The target is Phosphotransferase system EIIB component type 2/3 domain-containing protein, from Erysipelotrichales.

Target sequence: MKKVIVACGNGVATSQTVAFRINRMLEKENITNVRVEAVNLRSLQRELHGALAYIDITNSHMDYGIPTVNGLAFLSGEHKEEAFQELIKIIKNR

Starting minibinder sequence: SMETLRQILELVIQMFEAIQNGDLETARRLFEEILRKIKQYPEEDHDDEEDDRELLELVRRADYLHALLRAKEAAAAQ

In silico complex, binder last:
Amino acid sequence: MKKVIVACGNGVATSQTVAFRINRMLEKENITNVRVEAVNLRSLQRELHGALAYIDITNSHMDYGIPTVNGLAFLSGEHKEEAFQELIKIIKNR
Amino acid sequence: SMETLRQILELVIQMFEAIQNGDLETARRLFEEILRKIKQYPEEDHDDEEDDRELLELVRRADYLHALLRAKEAAAAQ
Repeated sequence: MKKVIVACGNGVATSQTVAFRINRMLEKENITNVRVEAVNLRSLQRELHGALAYIDITNSHMDYGIPTVNGLAFLSGEHKEEAFQELIKIIKNR
Repeated sequence: SMETLRQILELVIQMFEAIQNGDLETARRLFEEILRKIKQYPEEDHDDEEDDRELLELVRRADYLHALLRAKEAAAAQ
């Protein structure tokens, strides 16, 4: 099981909603070897070890050394498909 | 759907009232139910931008109430 990480400070409902929506989209595409996991910021550095990608729901512009996808697209609906295709490219290139 | 969004809104209101009444256990259970109801949305395959914006607002309200609940739980544990 490969992991993709989304984190938010006090935004548990936000990060869980983003993770849930992306996981459902992955499931509809029959991608079952990847899971998006919502974590708190204190766990982020630890959870990023071995992660394929980071889903950014802030606007931090932090470089974690792995690919980053705009997570806010999955809440707003704006550019949702574009963000998802970017994630798919990351998954398939790894 | 409209019904799921209405159910989430009702739970958010109830959570706020529980916090105001100091009933932190009820507020915690309501937050968990809000999370479960969010997972039901959308049960049908609708990609309606207005519905997504309404869900986003409810998610933001839930996170605000959760932060308030966490603060009150921490104070009660002191």

Every complex described here is a computed model, so the binding outcomes are predictions rather than measurements.

The first mutant, L35T/Y41N/D63N, is predicted to weaken binding. In the starting binder, Asp63 hydrogen-bonds to the target backbone at Val12, Ala13 and Thr14, and to the Thr14 side chain. Binder Leu35 rests on target Ala13, and the backbone of binder Tyr41 bonds to target Arg24. The mutant cannot be placed reliably on the target. A carboxylate suits the exposed NH groups at the start of a target helix, which makes D63N a plausible but unproven cause. The starting design remains the running best.

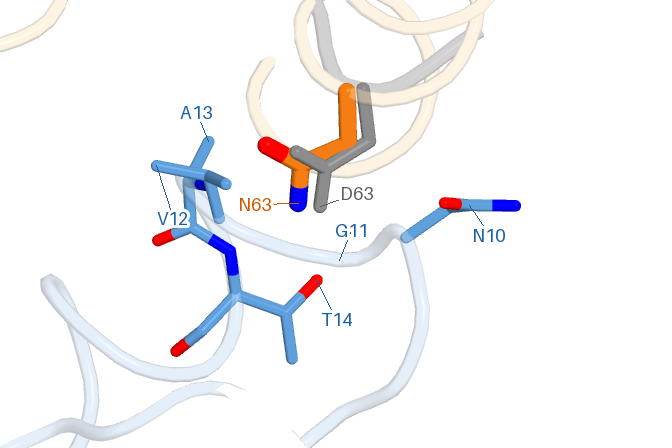
D63N, laid onto the earlier pose beside target Asn10 to Thr14, with the old side chain gray, the new one orange and target residues blue. Only one of the repeated predictions is pictured each time, with dashes for its possible hydrogen bonds; the text follows the consensus of the predictions, so the two can differ.

I19T/P42V is predicted to strengthen binding greatly. Binder Pro42 only grazes target Arg24, whereas valine nestles against target Phe20, Arg21 and Arg24. The binder loses its Tyr41 backbone bond, but its Ile38 now reaches target Phe20, and its Asp45 forms a salt bridge with target Arg24 and leans on Lys28. Binder position 19 makes no lasting contact either way, so the valine's nonpolar packing is the likelier contributor. Both substitutions are carried forward.

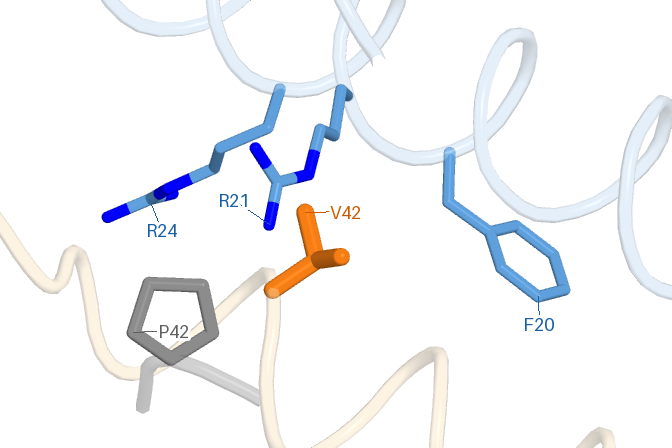
P42V beside target Phe20, Arg21 and Arg24, with the old binder laid onto the new pose.

Adding L35M/K39V/D45E is predicted to impair binding. Binder Met35 and Val39 keep their predecessors' target partners, Ala13 and Phe20, and Glu45 forms salt bridges with both target Arg24 and Lys28. Binder Ile38 loses target Phe20, but packing appears elsewhere, so the contacts do not clearly explain the setback. The running best stands.

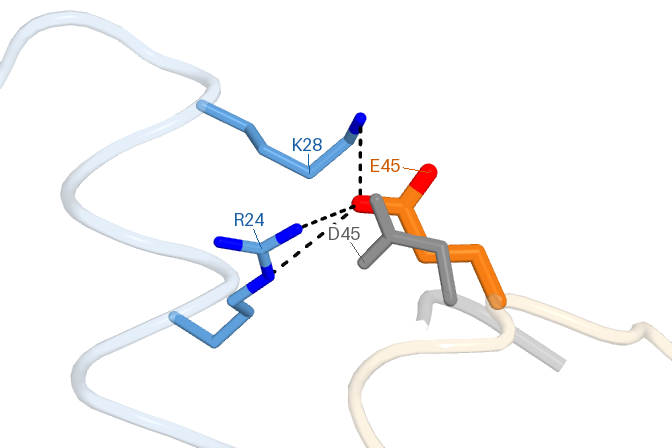
D45E with target Arg24 and Lys28.

K39Q/E43D/D52N is predicted to improve binding and becomes the running best. At binder position 52, a salt bridge to target Arg21 gives way to hydrogen bonds with Arg21 and the Leu75 backbone; an amide can both donate and accept such bonds. Binder Gln39 stays on target Phe20. Binder Asp43 sits near the like-charged target Glu27, while another like-charge pairing, between binder Arg70 and target Arg42, disappears. No single substitution can take the credit.

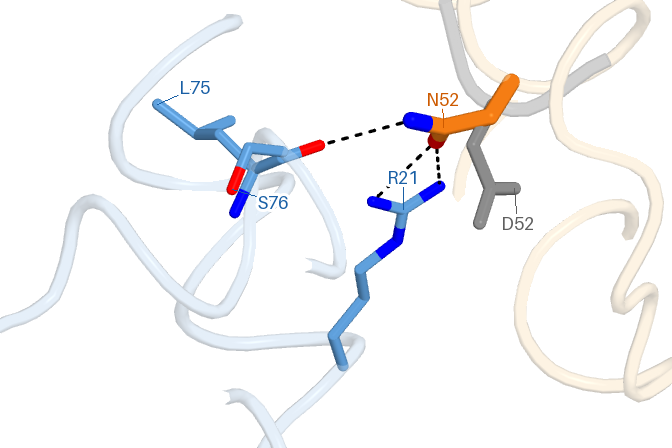
D52N with target Arg21, Leu75 and Ser76.

With Q39K/N52E/L55F, predicted binding is about the same, and the mutant is not kept. Binder Glu52 restores a salt bridge to target Arg21 but gives up the bond to the Leu75 backbone. Binder Phe55 settles on target Thr17, which leucine only brushes, and Lys39 still meets target Phe20. Gains and losses may cancel, or each may simply be small.

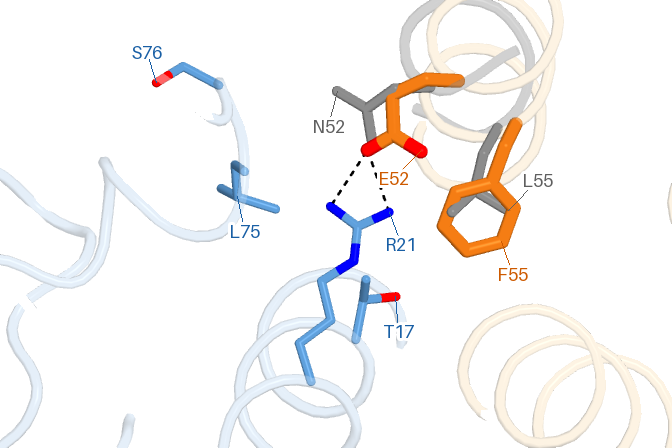
N52E/L55F with target Thr17, Arg21, Leu75 and Ser76.

Y41F/A62G is predicted to weaken binding sharply. In the running best, Tyr41 has no persistent target contact and Ala62 only skims target Ala13, yet the mutant yields no dependable bound arrangement. The contacts offer little explanation. Glycine tends to destabilize helices, so it may loosen the binder's third helix right beside Asp63.

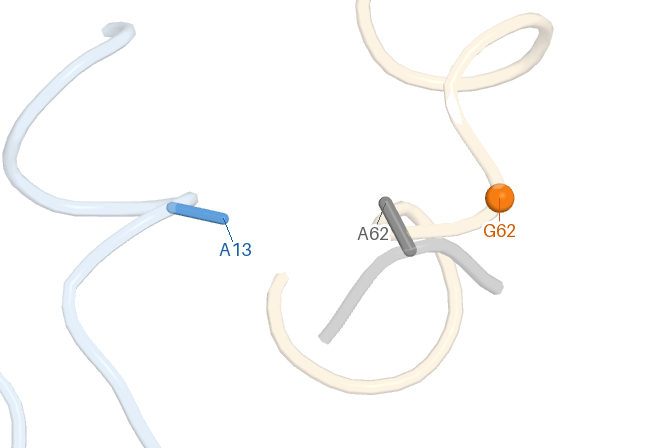
A62G with target Ala13.

Q39K/D43E/E49P leaves predicted binding essentially unchanged, so the running best stays. Binder Lys39 lies against target Phe20 as glutamine does, and position 49 has no regular target partner before or after. Binder Glu43 lightly touches target Arg24 and is clear of Glu27, which suggests that the like-charge pairing of Asp43 costs little.

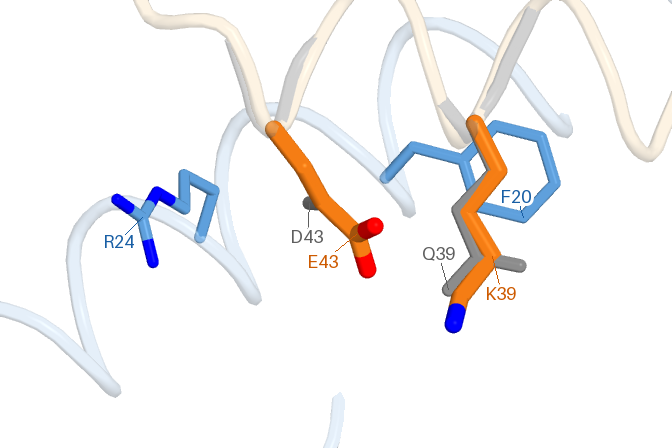
Q39K/D43E with target Phe20 and Arg24.

The mutant Q39Y/D63Y is predicted to impair binding severely, and its position on the target is uncertain. Tyrosine is much larger than binder Asp63 and uncharged, so it probably cannot reproduce the close hydrogen bonding to target Val12, Ala13 and Thr14. The second tyrosine, replacing binder Gln39 against target Phe20, may contribute too.

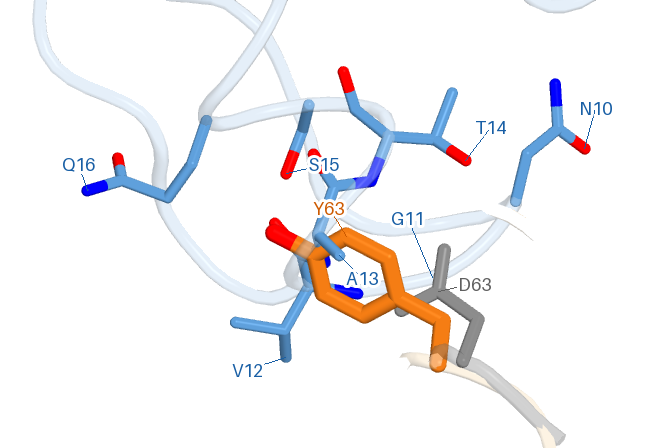
D63Y, laid onto the earlier pose beside target Asn10 to Gln16.

D45R/V59L is predicted to weaken binding greatly. In the running best, Asp45 forms salt bridges with target Arg24 and Lys28; arginine shares their charge and holds neither. Binder Leu59 keeps valine's target partners, Ala13 and Thr14, and adds Thr17. Meanwhile, binder Phe31 loses target Ala13, and binder Ile38 loses target Thr17 and Phe20. Both charge repulsion and a larger side chain wedging the surfaces apart are plausible causes.

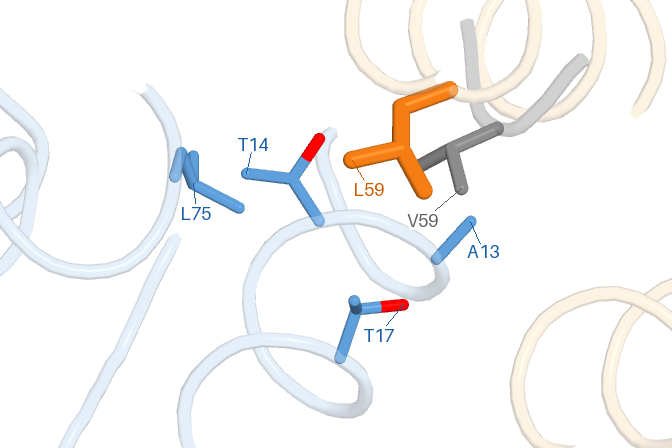
V59L with target Ala13, Thr14, Thr17 and Leu75.

At the same positions, D45E/V59S is predicted to impair binding heavily. Binder Ser59 still touches target Ala13 and hydrogen-bonds to Thr17, but no longer covers Thr14. Binder Glu45 keeps a salt bridge only with target Arg24, and binder Asn52 loses its bond to the target Leu75 backbone. Together with the leucine mutant, this suggests that valine's size and nonpolar surface fit position 59, although position 45 changes in both.

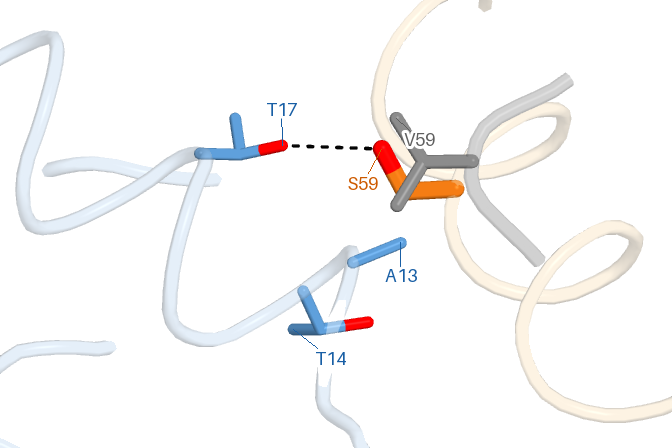
V59S with target Ala13, Thr14 and Thr17.

For I38R/D43L/L55M, binding is predicted to weaken substantially, and no trustworthy complex emerges. Binder Ile38 normally lies against target Thr17 and Phe20, a largely nonpolar surface that probably suits a long, charged arginine poorly. Binder Asp43 and Leu55 have only marginal contacts to lose, though their replacements cannot be ruled out as causes.

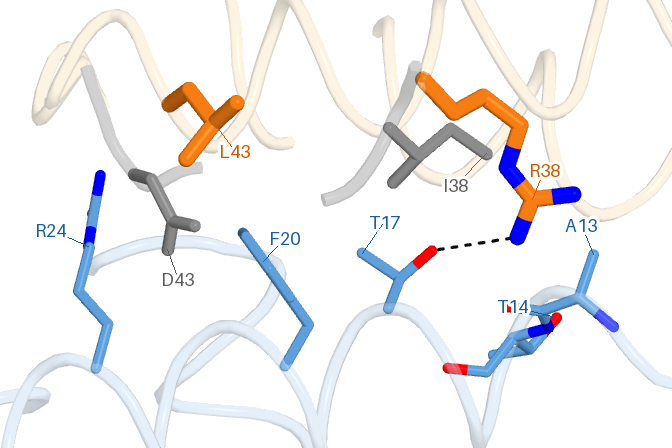
I38R/D43L with target Ala13, Thr14, Thr17, Phe20 and Arg24.

D45E/N52R is predicted to impair binding. Binder Glu45 retains the salt bridges to target Arg24 and Lys28, but binder Val42 loses its packing against Arg24. Binder Arg52 gives up target Arg21 and Leu75 in exchange for a bond to the Ser76 backbone and contact with Gly77. A positive charge may be unwelcome near target Arg21, and glutamate's extra length may disturb the packing around Arg24.

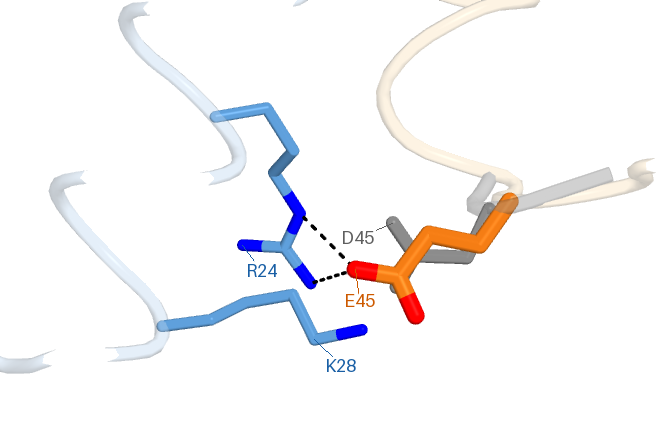
D45E beside target Arg24 and Lys28.

The combination I38N/L55Q/D63V is predicted to weaken binding drastically and has no reliable placement. Valine at binder position 63 has no side-chain atoms that can hydrogen-bond to target Val12, Ala13 or Thr14. Conversely, binder Asn38 and Gln55 put polar amides where hydrocarbon faces target Thr17. Either mismatch could account for the result.

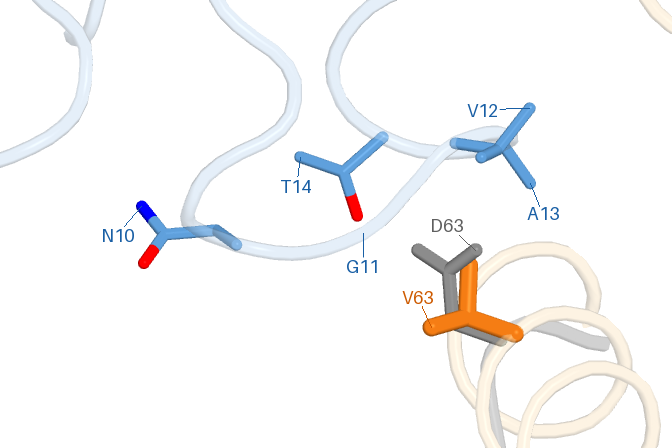
D63V, laid onto the earlier pose beside target Asn10 to Thr14.

F31I/Q39V/D43H is predicted to impair binding greatly, leaving the bound geometry unresolved. In the running best, the Phe31 ring covers target Val12 and Ala13, and the smaller isoleucine may not reach as far. Binder Val39, replacing the glutamine against target Phe20, adds another beta-branched residue that could destabilize the second helix. The effect of binder His43 cannot be separated out.

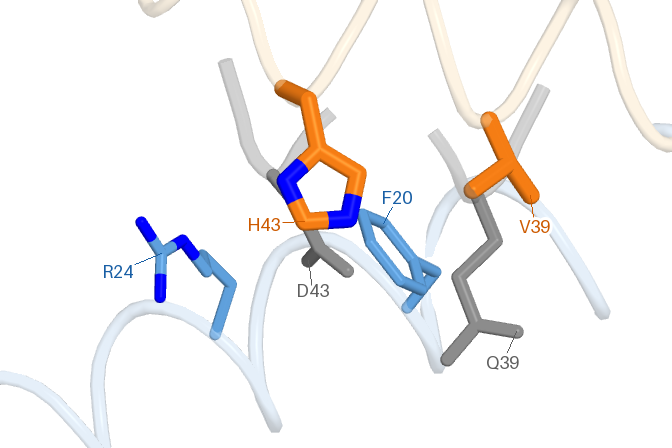
Q39V/D43H with target Phe20 and Arg24.

With F31I/N52V/L56E, binding is predicted to weaken severely, and the model settles on no clear complex. Besides removing the binder's Phe31 ring, the mutant loses the amide that bonds to target Arg21 and Leu75. It also puts a charge where binder Leu56 meets the nonpolar target Leu75. Each substitution could plausibly do harm.

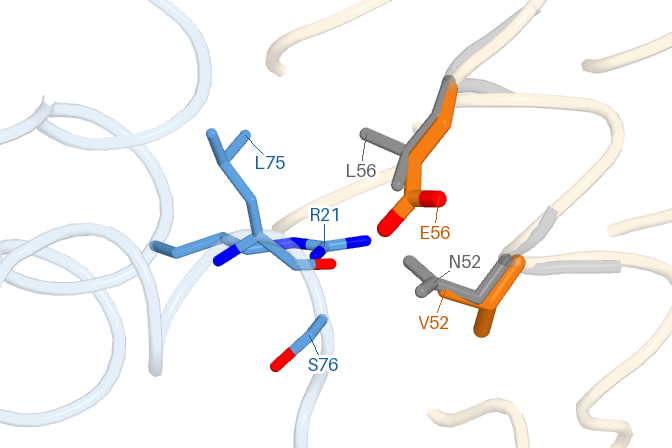
N52V/L56E, laid onto the earlier pose beside target Arg21, Leu75 and Ser76.

F31V/L35F/A62V is predicted to impair binding sharply. Binder Val31 makes no lasting contact, while Phe35 covers target Val12 and Ala13, and binder Val62 also meets Ala13. Binder His66 loses its contact with target Val12. A ring supplied from one helical turn away apparently cannot stand in for Phe31, although crowding by Val62 is another possible explanation.

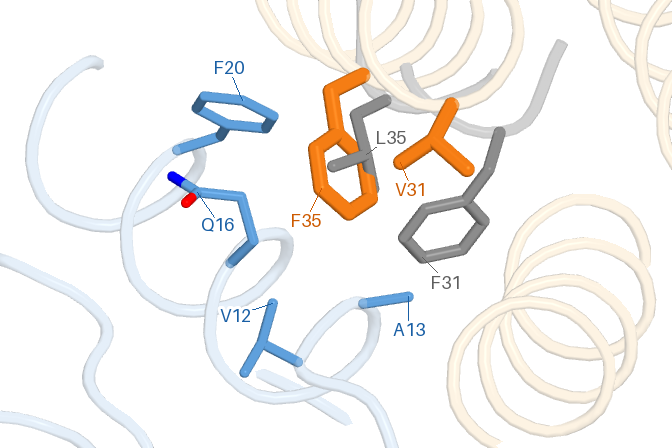
F31V/L35F with target Val12, Ala13, Gln16 and Phe20.

The overall best design carries I19T/K39Q/P42V/E43D/D52N. It is predicted to bind far more strongly than the starting design, and its interface is modeled with confidence.

Final sequence: SMETLRQILELVIQMFEATQNGDLETARRLFEEILRKIQQYVDEDHDDEEDNRELLELVRRADYLHALLRAKEAAAAQ

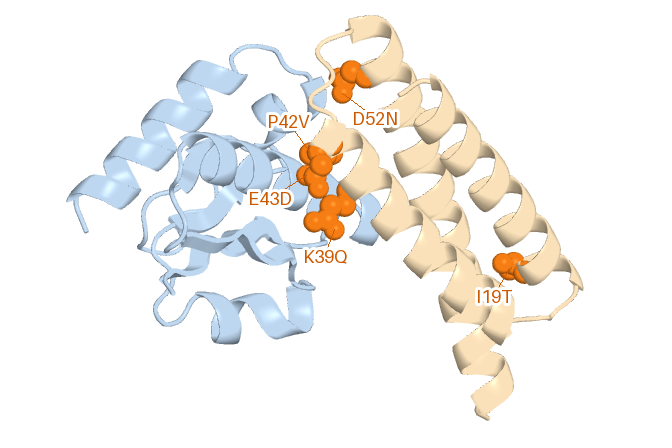
The whole final complex, with the target pale blue, the binder pale orange and side chains that differ from the start as orange spheres.

The predictions favor a binder with acidic anchors flanking a closely fitted nonpolar face, though every mutant combines substitutions, so individual roles remain inferences. Binder Asp63 caps the target helix at Val12 to Thr14, and binder Asp45 pairs with target Arg24 and Lys28. Between them, the favored binder residues are aromatic Phe31 over target Val12 and Ala13, Leu35 on Ala13, Ile38 on Thr17 and Phe20, Val42 against Phe20, Arg21 and Arg24, Leu56 on Leu75, and compact Val59 on Ala13 and Thr14. Binder His66 adds contact with target Val12.

Binder position 52 suits a polar partner for target Arg21, such as asparagine or perhaps glutamate. Position 39 appears to accept glutamine or lysine, and position 43 either acid. The predictions disfavor mutants that replace the binder's Asp63, lengthen Asp45 or reverse its charge, shrink Phe31, resize Val59 or Ala62, or put polar side chains at positions 38 and 56.